# Mutating a minibinder against YjcQ

The target is the YjcQ protein from Bacilli.

Target sequence: MDKKKLRYAILKEVDKGNLLLDEKDFEVDQKNFDAQVKFLVEEGYLKGLFKGDGRLWFNEHTVRLTEAGEDYLSENSTFNKTYTGLKEIRDWLKL

Starting binder: MSLEEKLEEELKEQLKEVIDELNADKKKKYDVEELFTIVYEKKEKEIKAALAEAAEKGLSKKQVRQIYFKVMGDLIDEYLKKKNQ

Folding the sequences together gives this model.
Amino acid sequence: MDKKKLRYAILKEVDKGNLLLDEKDFEVDQKNFDAQVKFLVEEGYLKGLFKGDGRLWFNEHTVRLTEAGEDYLSENSTFNKTYTGLKEIRDWLKL
Amino acid sequence: MSLEEKLEEELKEQLKEVIDELNADKKKKYDVEELFTIVYEKKEKEIKAALAEAAEKGLSKKQVRQIYFKVMGDLIDEYLKKKNQ
């Protein structure tokens, strides 16, 4: 699993307004997804996730991309050239 | 009534109780994140039990989370309308 690609995909989906996400949307295992979400929150790229049941959950009423998260997307624009959304996420993560 | 509707109704009944209590305090106004936090802290056992029961009966973990957030969202919208008057 390419951690940087998964992080980019998560932030990009939030930027697009897809605010209720979990590991199944990205076709990855829960442990890996949660690790990347935790990273994104700890680094200040995402805010407003709900802490419950030992996980961070995407709560569509509160989750938002921060200014730092927007900057991260701009600085990783190479992924933007090939990222086509969740329909082909499994194949894209393998590239 | 569907599993989704039963869960929604049960959650609304319990969560509204806390929201109404918070709304009664005319001197304090809570934002969306504070309301989610306070309600979960006050009703954690009841919320977990309701979500777990619905999941055992066939709803996915994502579905039960969605319903919880939907019910809270509706209650918070009502709360904020009352506080903004």
């Amino acid at each position: 699993m390419d951690k940087k690609k998964l992080r980019y995909a998560i932030l990009k989906e939030v930027d697009k307004g897809n605010l209720l996400l979990d590991e199944k949307d990205f076709e990855v295992d829960q442990k890996n997804f949660d690790a990347q979400v935790k990273f994104l929150v700890e680094e200040g790229y995402l805010k407003g996730l709900f802490k419950g049941d030992g996980r961070l959950w995407f709560n569509e009423h509160t989750v938002r991309l921060t200014e730092a998260g927007e900057d991260y997307l701009s600085e990783n624009s190479t992924f933007n050239k090939t990222y086509t959304g969740l329909k082909e996420i499994r194949d894209w993560l393998k590239l | 009534m569907s599993l989704e509707e039963k869960l929604e109704e049960e959650l609304k009944e319990q969560l509204k109780e806390v929201i109404d209590e918070l709304n009664a305090d005319k001197k304090k106004k809570y934002d969306v994140e504070e309301l989610f936090t306070i309600v979960y802290e006050k009703k954690e056992k009841e919320i977990k039990a309701a979500l777990a029961e619905a999941a055992e009966k066939g709803l996915s973990k994502k579905q039960v989370r969605q319903i919880y957030f939907k019910v809270m969202g509706d209650l918070i919208d009502e709360y904020l309308k009352k506080k903004n008057q």

All structures and binding outcomes here are computed predictions, with no measurements behind them.

1. In the starting binder, E33 rests against target T62, while R65 forms a salt bridge with target D22, touches W57 and sits near the like-charged R55. What do E33→K and R65→V do together? Prediction: The variant scores below the starting design. It cannot be placed reliably on the target, so its contacts are unknown. Either the charge reversal at 33 or the much shorter side chain at 65 could be responsible.

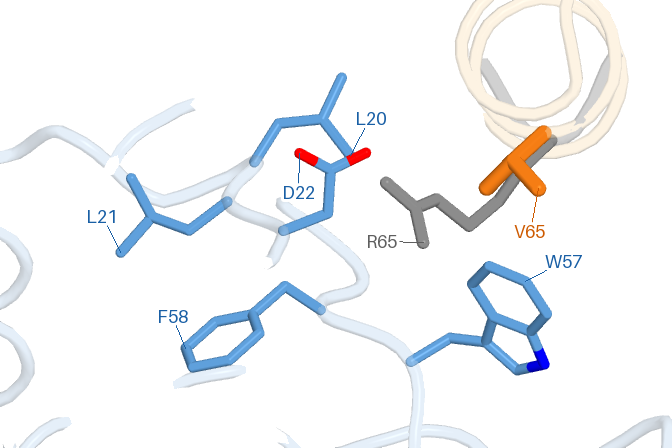
R65→V overlaid on the starting pose near target D22 and W57, with the old side chain gray, the new one orange and target residues blue. Here and below, any dashes link polar atoms that lie close in one sampled model; the text counts only contacts that most of the models share.

2. Binder K62, on helix 3, lies against target L20, hydrogen-bonds to its backbone and forms a salt bridge with D25. How does K62→Q fare with R65→L, which replaces the partner of target D22? Prediction: Predicted affinity decreases, and no dependable binding arrangement emerges. Removing both positive charges beside these aspartates may be costly, though the two effects cannot be separated.

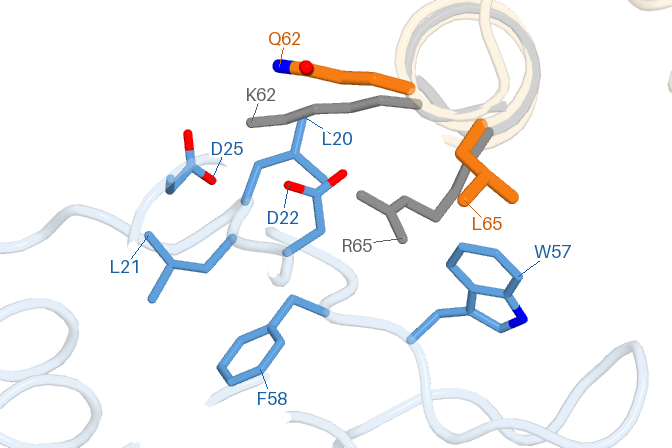
K62→Q and R65→L overlaid on the starting pose, with target L20, D22, D25 and W57.

3. What if the same binder residues, which pair with target D25 and D22, undergo K62→E and R65→A instead? Prediction: This variant is predicted to bind worse, and its position on the target is uncertain. Glutamate may be repelled by the aspartates, while alanine offers little surface to target W57.

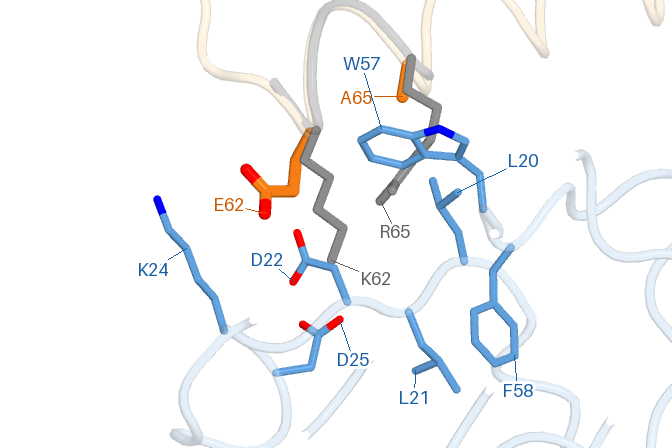
K62→E and R65→A overlaid on the starting pose, with target D22, K24, D25 and W57.

4. Binder F69 sits against target L20, F50 and N59 and makes a backbone hydrogen bond to H61. What follows from F69→A combined with E33→Q, beside target T62? Prediction: The pair scores below the start, with no trustworthy pose. Losing a large ring probably leaves hydrophobic target surface uncovered, but the mutation at 33 may contribute too.

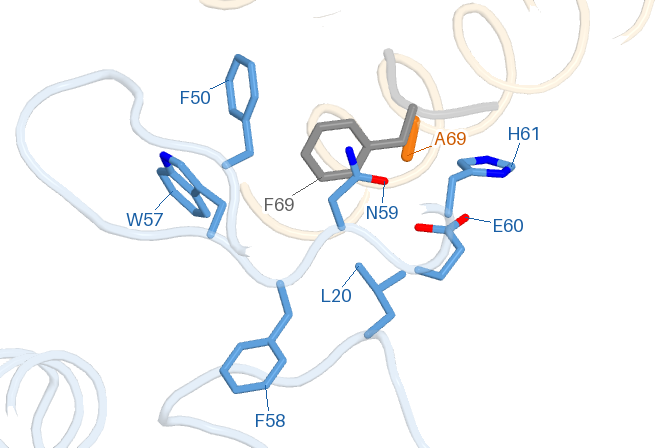
F69→A overlaid on the starting pose, with target L20, F50, N59 and H61.

5. On binder helix 2, F36 contacts target N59, H61 and T62. What is the effect of F36→V alone? Prediction: Computed affinity decreases, and the new contacts cannot be determined. Valine is still hydrophobic, which suggests that this site needs the reach or flat face of the ring.

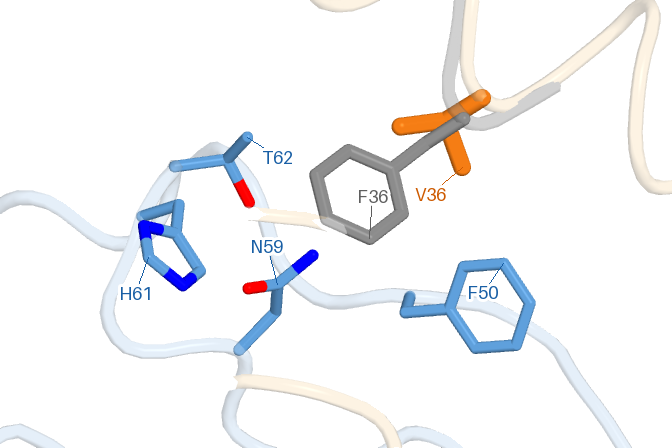
F36→V overlaid on the starting pose, with target F50, N59, H61 and T62.

6. E33→F replaces the binder's glutamate beside target T62, and R65→F replaces its arginine beside target D22 and W57. How do the two rings fare? Prediction: Together they score below the start. With no reliable model of the complex, contacts cannot explain the result or show which mutation is responsible.

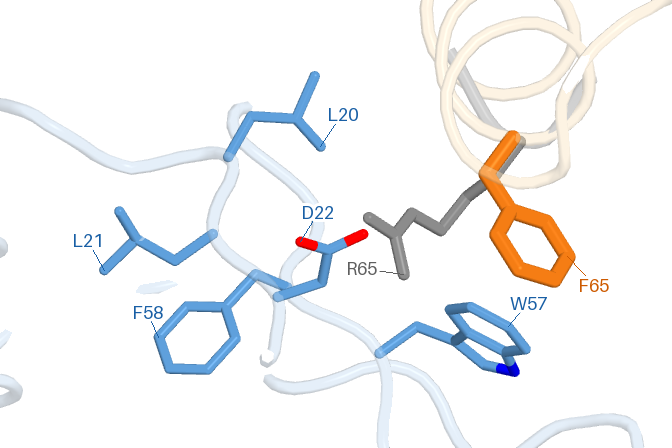
R65→F overlaid on the starting pose, with target L20, D22 and W57.

7. What happens with only K62→H, at the binder lysine that meets target L20 and D25? Prediction: The variant is expected to bind worse, and its placement is unresolved. Histidine is shorter and mostly uncharged at neutral pH, so it probably cannot replace the salt bridge. The starting binder remains the best design so far.

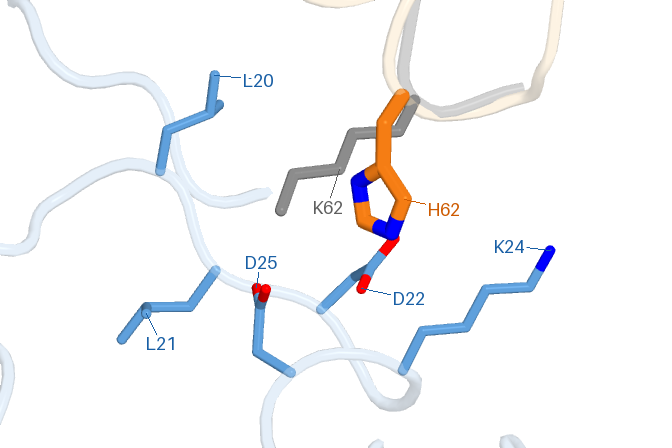
K62→H overlaid on the starting pose, with target L20, D22 and D25.

8. Binder K48, on helix 2, only grazes target D53, while R65 pairs with target D22 and lies by W57 and R55. What comes of K48→Q with R65→F? Prediction: Predicted affinity increases greatly, and both mutations are carried forward. Q48 makes no lasting contact, while F65 nestles against target F50, G52, D53 and W57. Binder V32 now meets target H61 and binder K61 forms a salt bridge with target D53, although binder K62 loses its links to target L20 and D25. A ring plausibly suits this aromatic patch better than a charge close to target R55. Neither mutation is tested alone, but the contrast with step 6 suggests that E33→F hurts, K48→Q helps, or both.

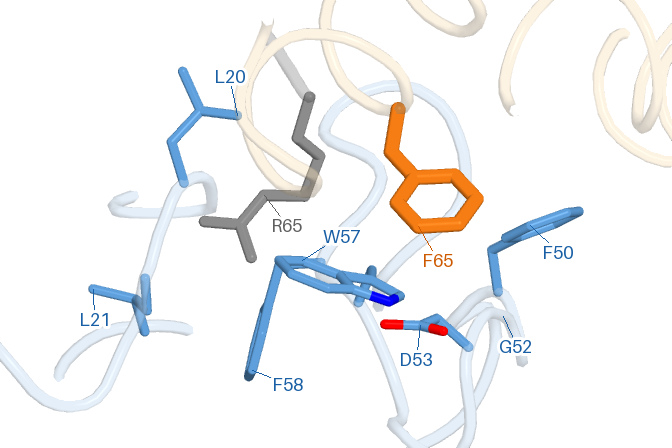
R65→F with target F50, G52, D53 and W57.

9. In the best design so far, V32 on helix 2 touches target H61. How does V32→K compare? Prediction: It scores above that design and is kept. K32 lies against target T62. Binder F36 gains target F50, and binder K62 regains its hydrogen bond to the target L20 backbone, though binder E44 comes near the like-charged target D53. The longer side chain may help by slightly reseating the helix.

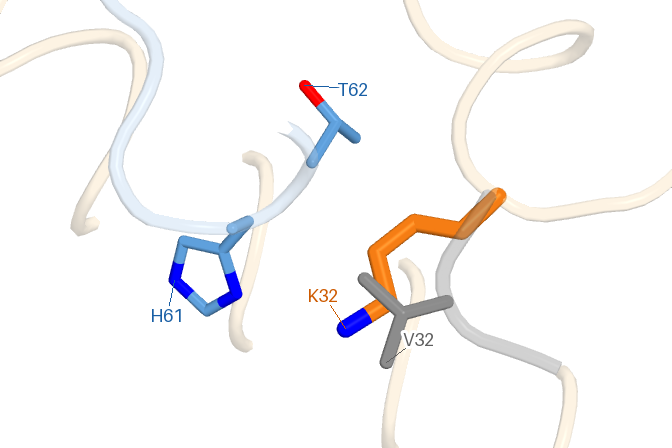
V32→K with target H61 and T62.

10. Binder M72, on helix 3, has no consistent contact with the target. What does M72→A do? Prediction: Modelled affinity decreases, so methionine stays. Alanine makes no regular contact either, yet binder K32 and E33 both lose target T62. Methionine may support the helix packing that holds those residues in place.

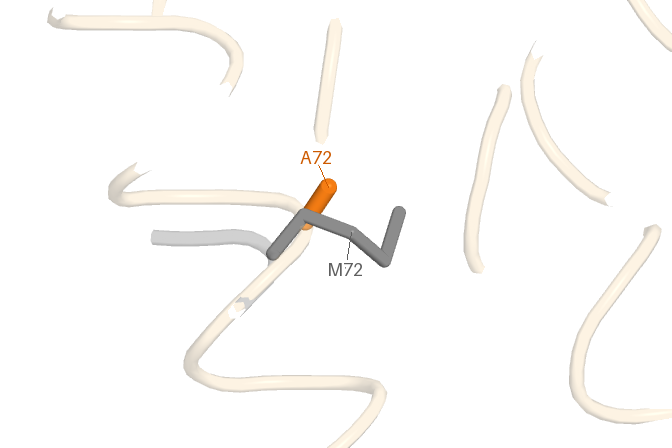
M72→A, with no target residue close enough to be drawn.

11. Binder Q66 leans against target L20. What is the result of Q66→L? Prediction: The variant is predicted to bind worse and is set aside. L66 only brushes L20, binder K32 and E33 lose target T62, and binder F36 loses target F50. Although leucine matches its neighbor in hydrophobicity, its shorter, branched shape may fit less well.

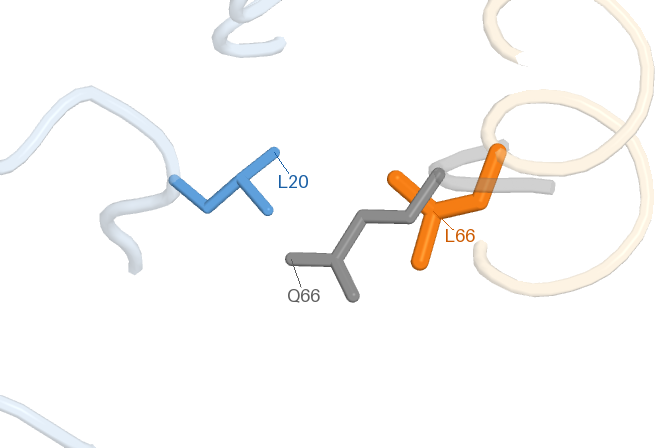
Q66→L with target L20.

12. Binder K62 now forms salt bridges with target D22 and D25 and hydrogen-bonds to the L20 backbone. How does K62→E fare on its own? Prediction: It scores far below the best design so far and yields no convincing pose, so lysine stays. The likely cause is that attraction to both aspartates turns into repulsion. A need for positive charge here also fits steps 2, 3 and 7.

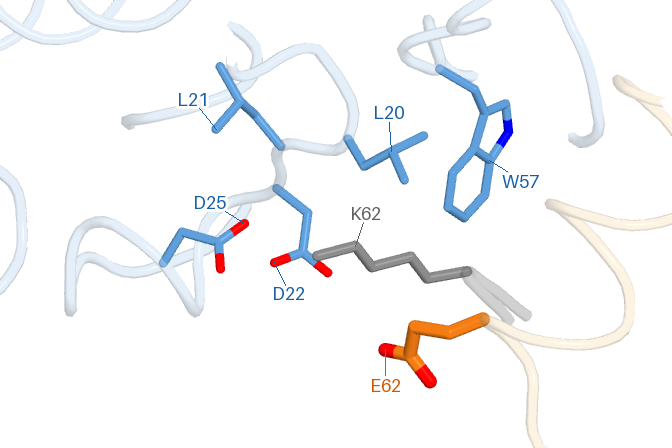
K62→E overlaid on the earlier pose, with target L20, D22 and D25.

13. Binder Y40 touches target F50, and binder F65 contacts target F50, G52, D53 and W57. What do Y40→H and F65→Y bring? Prediction: Predicted affinity decreases, and neither mutation is kept. H40 still meets F50, while Y65 retains the ring's contacts and adds a hydrogen bond to D53. However, binder F36 loses target F50 and H61, and binder K32 loses target T62. These losses may outweigh the added bond, and either mutation could cause them.

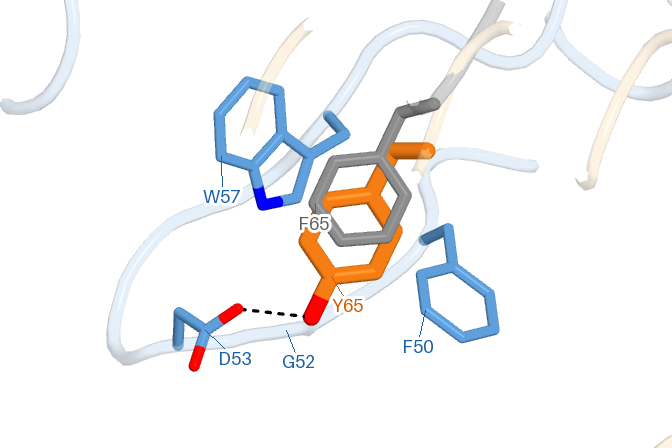
F65→Y with target F50, G52, D53 and W57.

14. Binder K61, at the start of helix 3, rests on target W57. What is the effect of K61→S? Prediction: The variant is predicted to bind better and becomes the best design so far. Serine still touches W57. Binder Y40 gains target G52 and a hydrogen bond to the D53 backbone, binder L51 reaches D53, and binder E44 is no longer close to that like charge. Binder K62 and Q66 give up their links to target L20. The smaller side chain may let helix 2 settle more favorably around target D53.

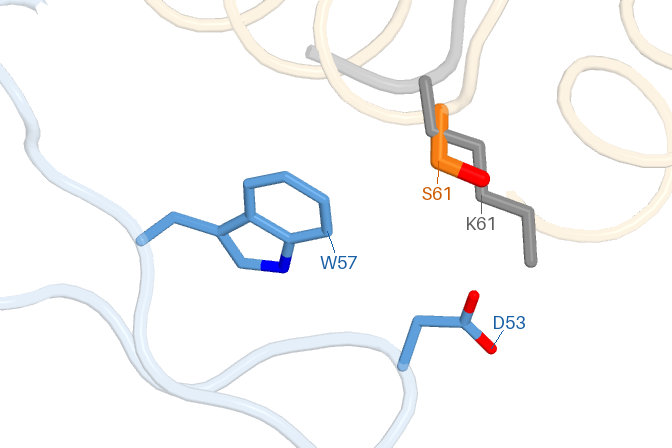
K61→S with target D53 and W57.

15. Neither binder S60, in a loop, nor V64, on helix 3, stays in contact with the target. How do S60→T and V64→A fare together? Prediction: They score below the best design so far and are dropped. Neither new residue engages the target steadily. Binder S61 gains a hydrogen bond to target D53, but binder K32, F36 and Y40 lose target T62, F50 and G52, respectively. A change in the loop or in internal packing may shift the helices.

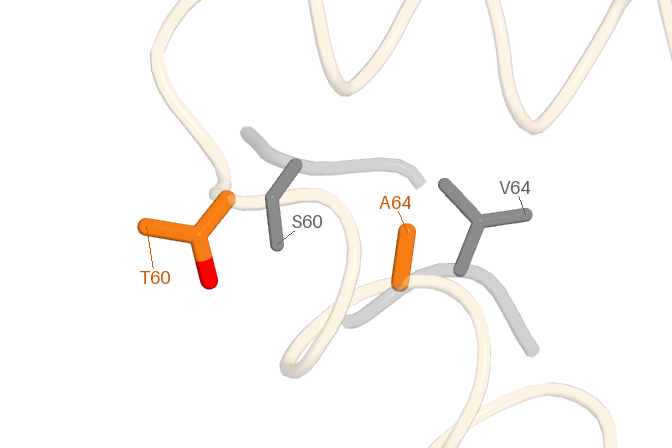
S60→T and V64→A, with the earlier binder overlaid on the new pose and no target residue near enough to draw.

16. Binder A52, on helix 2, makes no persistent target contact. What follows from A52→E? Prediction: Computed affinity decreases sharply, so alanine stays. E52 also has no steady target partner. Binder S61 gains a hydrogen bond to target D53, while binder K32 and E33 lose target T62 and binder F36 loses target F50. These contacts do not explain the size of the drop, but a larger, charged side chain may disturb the binder's own packing.

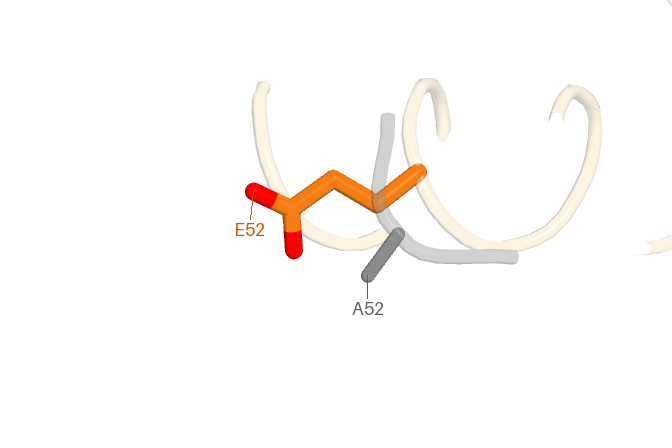
A52→E, with the earlier binder overlaid on the new pose and no target residue near enough to draw.

The best design overall comes from step 14. It carries V32→K, K48→Q, K61→S and R65→F, scores far above the start and has a confidently modelled interface.

Final binder: MSLEEKLEEELKEQLKEVIDELNADKKKKYDKEELFTIVYEKKEKEIQAALAEAAEKGLSSKQVFQIYFKVMGDLIDEYLKKKNQ

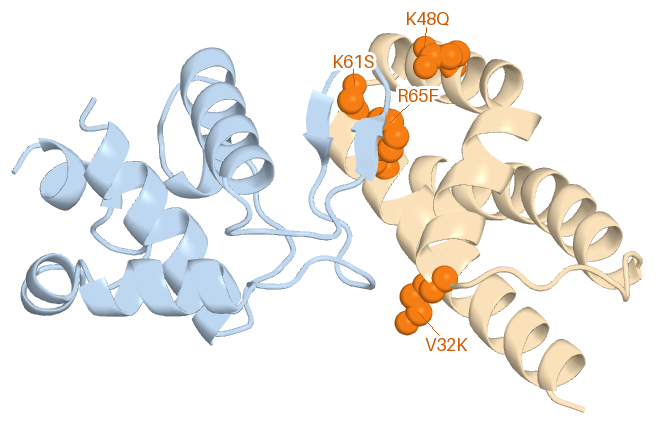
The whole final complex, with the target pale blue, the binder pale orange and the side chains that differ from the start as orange spheres.

The predictions favor a binder that covers target F50 and its surroundings with aromatic side chains. Binder F36, Y40, F65, Y68 and F69 all touch F50, with F65 and F69 also reaching target W57 and F36 spanning target N59, H61 and T62. Among these rings, only F36 is tested alone, and it scores above valine.

Beside this patch, the predictions favor lysine at binder position 62 to pair with target D22 and D25, and a small residue such as serine at 61 against target W57. A long side chain such as lysine suits position 32, by target H61 and T62, while the neighboring binder E33 forms a salt bridge with target R64 in the final model.

The clearest thing to avoid is glutamate at binder position 62 or 52. Leucine at 66, alanine at 72 and the paired mutations at 60 and 64 also lower predicted affinity, so even positions without direct target contacts need care. An added hydrogen bond to target D53 does not ensure better predicted binding when contacts with target F50 and T62 are lost.